Engineer: The target is a DUF4864 domain-containing protein from Aliiroseovarius: MRFPTSLLLAMALMLSPAYAQEQSIEDVISSQIDAFGAQDADKAFSYASPTIQSLFGTPEAFGMMVQNGYPMVQNPAELEYVDQITNGSYTLQRLRIQDQSGQDHWFAYEMIVIDGDWRINGVYRIGPIGLSA

The starting nanobody, numbered sequentially rather than by an antibody scheme: QVQLVESGGGLVQAGGSLRLSCAASGRTFNIKIMGWFRQAPGKERESVAAIILRYDVPHYADSVKGRFTISRDNSKNTVYLQMNSLKPEDTAVYYCAAQTGPFGFAESEVDYWGQGTQVTVSS

In silico complex, binder last:
């Protein structure tokens, strides 16, 4: 008696749904900065919280505010993430941006979660972090 | 809508201390940052210290770091500036400042100012 049939080994690749981790706080901030550098105001605006979006009304108004007041975020030479401070559902990401002239600028980004995604809810200017006088 | 009232200014010898107070009243629930600016005669007004209220994160100008401390009371409607090791160059009018907007803390972004209190440091 012949054994019938080769057993076909079906290797089912069990792709777990790769939960694309929601973009990290750093990824969101970096992506917005990249969007400013590409002059993509619509994309930059999309990373802002609903509160920020309501404050400015349009991507163009938001982009003009950044262009006029915060040009160092549009073309940084360096970007360094320093630390995070959490209070409830709010996270403050502190960071350093070096502009093209080599000058350092220190910021605190207030981050909140909206529908599972991090959004930028405020950007405060701060002094040097980790520097003594 | 928001009123800021400073107190605690005066004359002090170099090396001395003063404590400034700023009481906020009115619609204070939207304030994001409170802090202190100062203006010496013939100079531009400059930021001295600030506190990001949600996080209790203090912030200092380099010229005052290690000598000045910003704090707030339990009600969170009053901020203090403890000024130690005072120098003649600290002589200025000190202004309490409050901001409701989510950006910066430059002079142009301050929404509410106090009347100012004179601090004079004699040598």

Analyst: All structures and binding outcomes here are computed predictions, not measurements.

Engineer: Would R54S with Y55P, both in CDR2, be expected to raise or lower binding?

Analyst: Lower it sharply, most likely. Arg54 forms a salt bridge with target Glu110, while Tyr55 hydrogen-bonds to that glutamate and rests against target Ile85, Tyr90 and Leu92. Serine and proline offer neither the charge nor the aromatic ring, and the variant finds no reliable binding position.

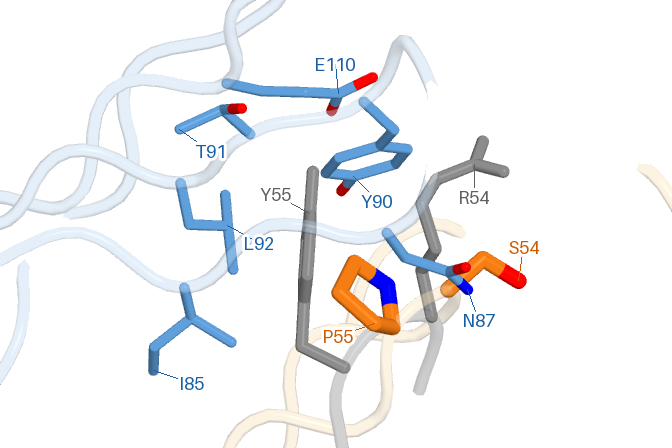
R54S and Y55P near target Tyr90, Leu92 and Glu110, with old side chains gray, new ones orange and target residues blue. The close-ups each come from a single predicted structure, whose polar contacts are dashed; the description keeps to bonds found in a majority of the models.

Engineer: Is I33V in CDR1, with F103I in CDR3, expected to increase affinity?

Analyst: Yes, an increase is expected, and this becomes the parent sequence. Val33 keeps the contact with target Tyr124. Ile103 still meets target Phe56 and Val123, trading Ile52 and Met65 for Tyr70. Binder Lys32 and Val57 also gain contacts. Smaller hydrophobic groups may fit better, though neither change is isolated.

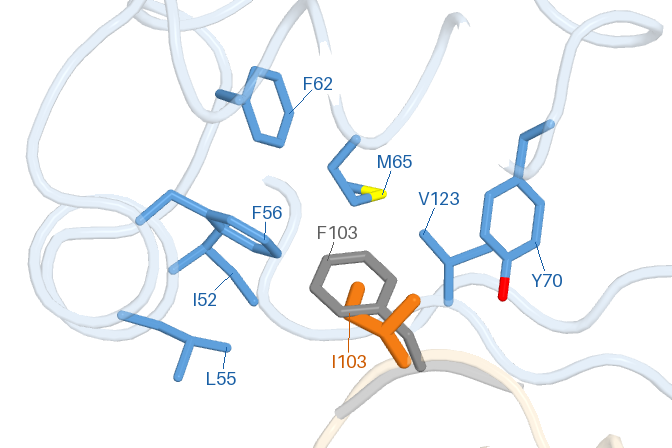
F103I among target Ile52, Phe56, Met65, Tyr70 and Val123.

Engineer: Up, down or flat: predicted binding after Y55D with G101A?

Analyst: Far down, with no dependable placement on the target. Binder Gly101 only grazes target Tyr124, whereas Tyr55 has extensive contacts, so losing its ring is the likelier cause.

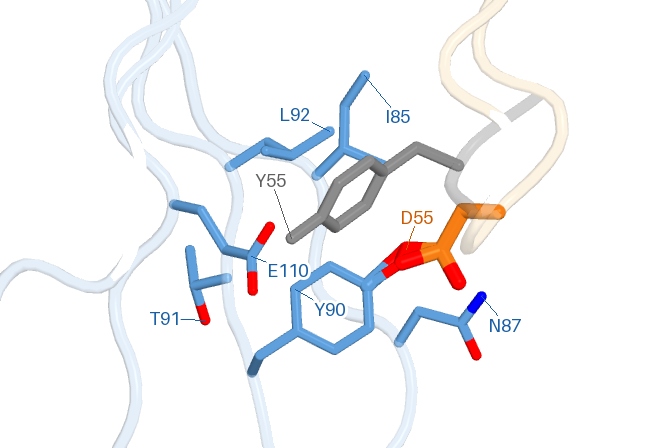
Y55D beside target Ile85, Tyr90, Leu92 and Glu110.

Engineer: Would Y55D alone be expected to raise or lower binding?

Analyst: Lower it greatly, most likely, again without a reliable pose. This change is enough by itself. Aspartate probably leaves the hydrophobic patch uncovered and brings a negative charge near target Glu110.

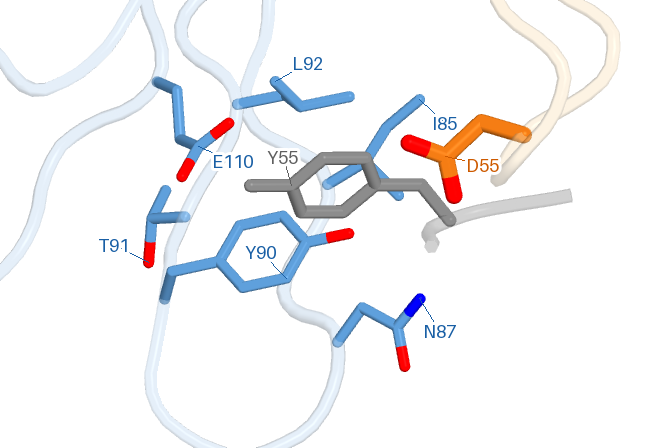
Y55D alone, with target Tyr90, Leu92 and Glu110.

Engineer: Is G101Q with G104I, both in CDR3, expected to increase affinity?

Analyst: No; a large decrease is expected. The backbone of Gly104 hydrogen-bonds to the backbones of target Val123 and Arg125. Ile104 loses the Arg125 bond, and binder Ile103 leaves target Tyr70. Although Gln101 reaches target Leu55, the added bulk may push the loop off the strand.

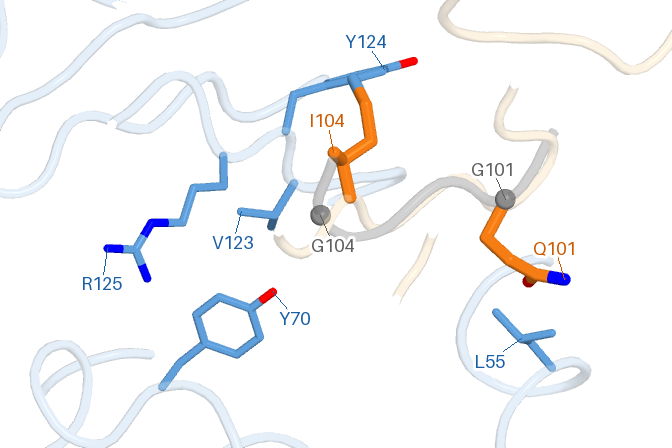
G104I and G101Q near target Leu55, Val123, Tyr124 and Arg125.

Engineer: Up, down or flat: predicted binding after Y55F with H59T in CDR2?

Analyst: Up, and both carry forward. Phe55 gives up the hydrogen bond to target Glu110 but keeps the ring's other contacts and adds Thr91. Thr59 stays against target Ile126 and gains a hydrogen bond to the Gly127 backbone. Either change could be responsible.

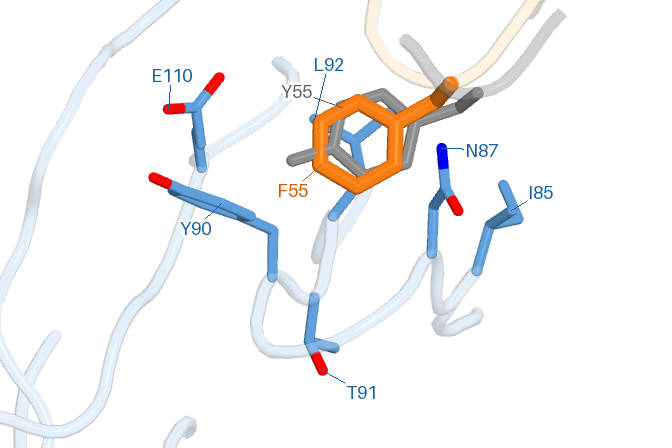
Y55F against target Tyr90, Thr91, Leu92 and Glu110.

Engineer: Would F105W in CDR3 be expected to raise or lower binding?

Analyst: Raise it, most likely, so it joins the parent sequence. Phe105 has no consistent target contact and Trp105 merely brushes target Arg125, so the contacts don't explain the gain.

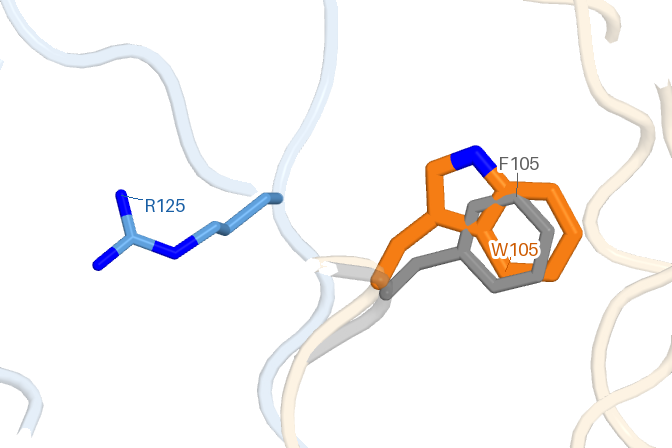
F105W near target Arg125.

Engineer: Is F55N expected to increase affinity?

Analyst: No; a decrease is expected. Asn55 hydrogen-bonds to the backbones of target Ile85 and Tyr90 and still touches Leu92, but those bonds apparently cannot replace the ring's broad contact from Asn87 to Glu110.

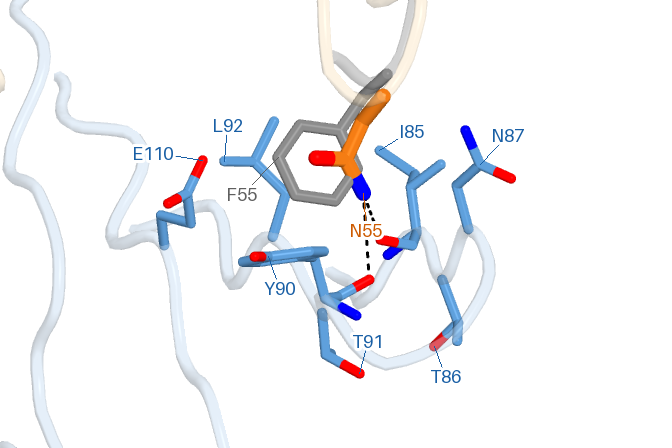
F55N beside target Ile85, Tyr90 and Leu92.

Engineer: Up, down or flat: predicted binding after R54Y?

Analyst: Essentially flat, so Arg54 stays. Tyr54 loses the salt bridge with target Glu110, but remains against Tyr90 and engages Asn87 more closely, which may compensate.

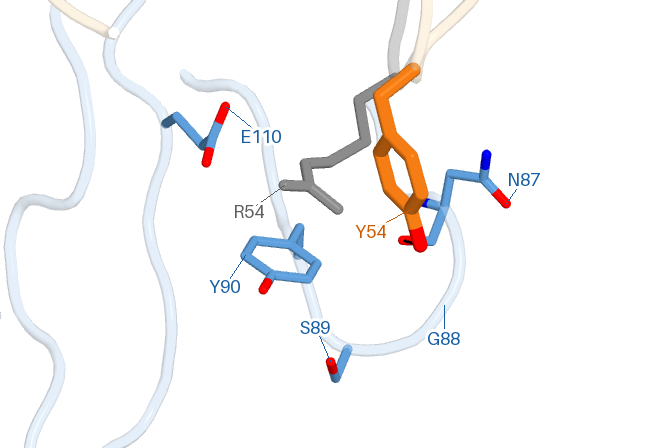
R54Y near target Asn87, Tyr90 and Glu110.

Engineer: Would R54N with W105Y be expected to raise or lower binding?

Analyst: Lower it substantially, most likely. Asn54 keeps its backbone bond to target Asn87 but reaches neither Tyr90 nor Glu110, and Tyr105 has no lasting contact. Binder Lys32, Val57 and Ile103 lose contacts too. Position 54 may need a long side chain, though losing Trp105 could also contribute.

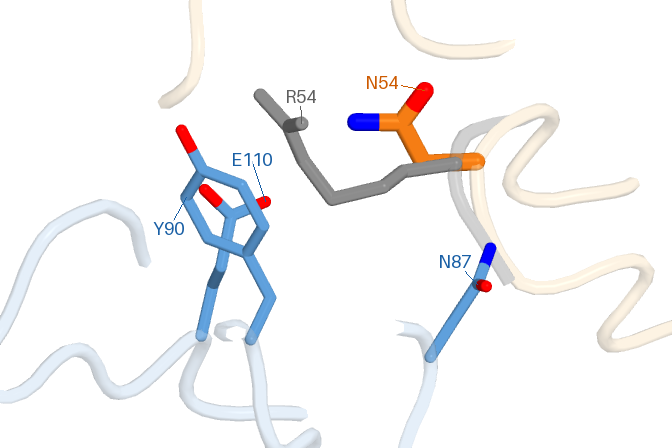
R54N with target Asn87, Tyr90 and Glu110.

Engineer: Is F55Y with E109D in CDR3 expected to increase affinity?

Analyst: No; little change is expected, and neither is kept. Tyr55 regains the hydrogen bond to target Glu110, while the shorter Asp109 loses the one Glu109 makes to target Tyr70. The effects may cancel, or both may be small.

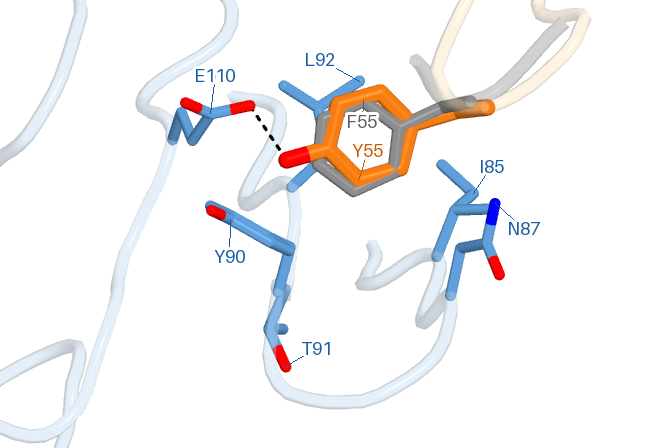
F55Y against target Ile85, Tyr90, Leu92 and Glu110.

Engineer: Up, down or flat: predicted binding after V57S in CDR2 with S108D in CDR3?

Analyst: About flat, so the parent sequence stands. Ser57 only skims target Ile85 and Leu92, where valine sits firmly, and position 108 stays clear of the target. New contacts elsewhere, including a salt bridge from binder Glu109 to target Arg125, may offset the loss.

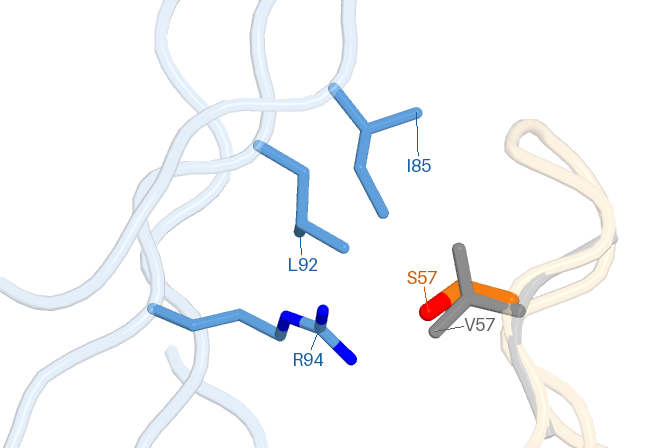
V57S near target Ile85, Leu92 and Arg94.

Engineer: Would V57Y with G104M be expected to raise or lower binding?

Analyst: Lower it markedly, most likely. Tyr57 adds contact with target Ile126 and a hydrogen bond to Arg94. Met104 touches target Tyr70, Phe107 and Val123, but loses glycine's backbone bonds to Tyr70 and Arg125. Binder Ile103 also leaves target Val123, suggesting a displaced CDR3.

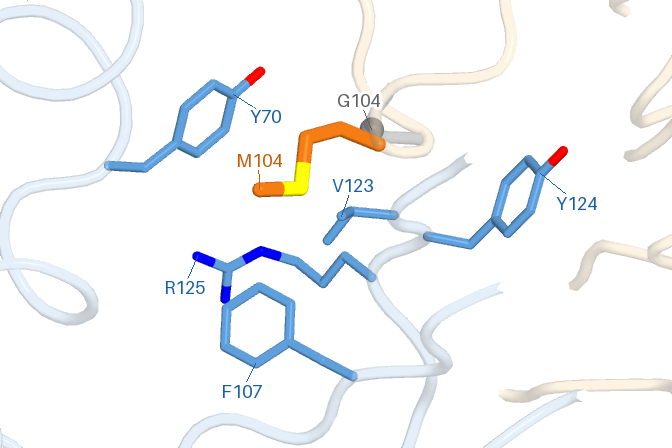
G104M among target Tyr70, Phe107, Val123 and Arg125.

Engineer: Is V33I with G104L expected to increase affinity?

Analyst: No; a large decrease is expected. Ile33 meets target Tyr124 as valine does. Leu104 leans on target Tyr70 and Arg125 at the cost of the backbone bonds to them, and binder Ile103 and Glu109 lose contacts. That points to crowding at 104.

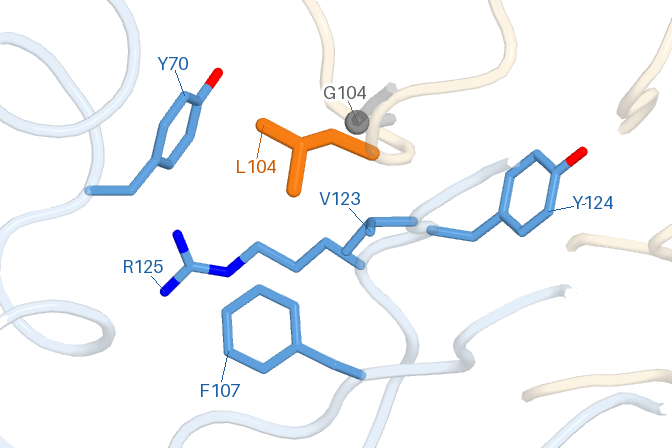
G104L near target Tyr70, Val123 and Arg125.

Engineer: Up, down or flat: predicted binding after K32Y in CDR1 with G104L?

Analyst: Steeply down. Tyr32 makes only glancing contact with target Tyr124, where lysine lies closely, and Leu104 forfeits the same backbone bonds. Gly104 is never changed alone, but every bulky replacement accompanies a large predicted drop, suggesting there is little room here.

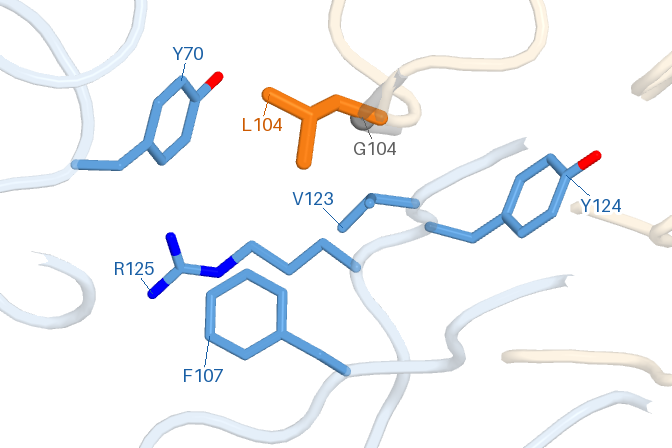
G104L beside target Tyr70, Phe107 and Val123.

Engineer: Would I103W with E109R be expected to raise or lower binding?

Analyst: Lower it, most likely. Trp103 keeps most of isoleucine's contacts but loses target Ile52, and Arg109 lacks glutamate's hydrogen bond to target Tyr70. Binder Gly104 also loses its bond to target Arg125. An oversized ring may shift the loop, but the two changes can't be separated.

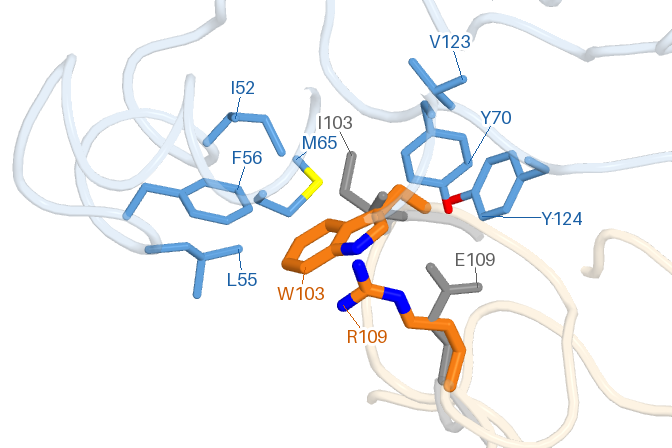
I103W and E109R near target Ile52, Phe56, Met65 and Tyr70.

Engineer: Which design is best overall?

Analyst: The one carrying I33V, Y55F, H59T, F103I and F105W, predicted to bind far better than the start, with a confidently modelled interface: QVQLVESGGGLVQAGGSLRLSCAASGRTFNIKVMGWFRQAPGKERESVAAIILRFDVPTYADSVKGRFTISRDNSKNTVYLQMNSLKPEDTAVYYCAAQTGPIGWAESEVDYWGQGTQVTVSS

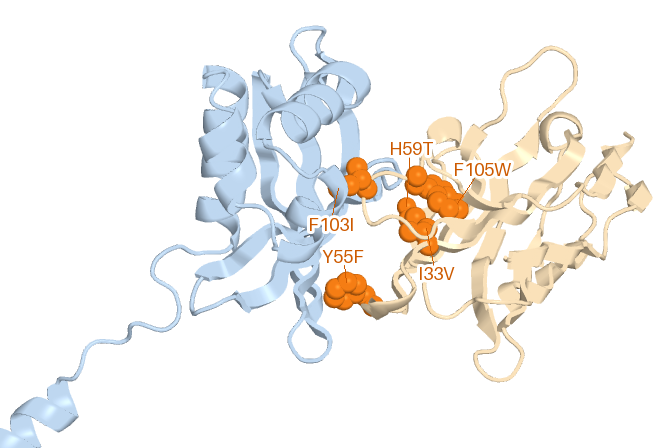
The final complex, with the target pale blue, the binder pale orange and side chains that differ from the start as orange spheres.

Engineer: What does this target want from a binder?

Analyst: In CDR2, the predictions favor an aromatic ring at 55 over target Tyr90 and Leu92, and a large neighbor at 54, arginine or tyrosine, that reaches Tyr90. Thr59 appears to suit target Ile126 and Gly127, while position 57 seems more forgiving. In CDR1, Lys32 and Val33 cover target Tyr124.

In CDR3, they favor Pro102 and Gly104 pairing their backbones with the target strand at Val123 and Arg125, a medium-sized hydrophobic residue at 103 against target Phe56 and Tyr70, and tryptophan at 105, for unclear reasons. They argue against short polar residues at 54 or 55 and bulk at 104, where added side-chain contacts seem not to repay the lost backbone hydrogen bonds.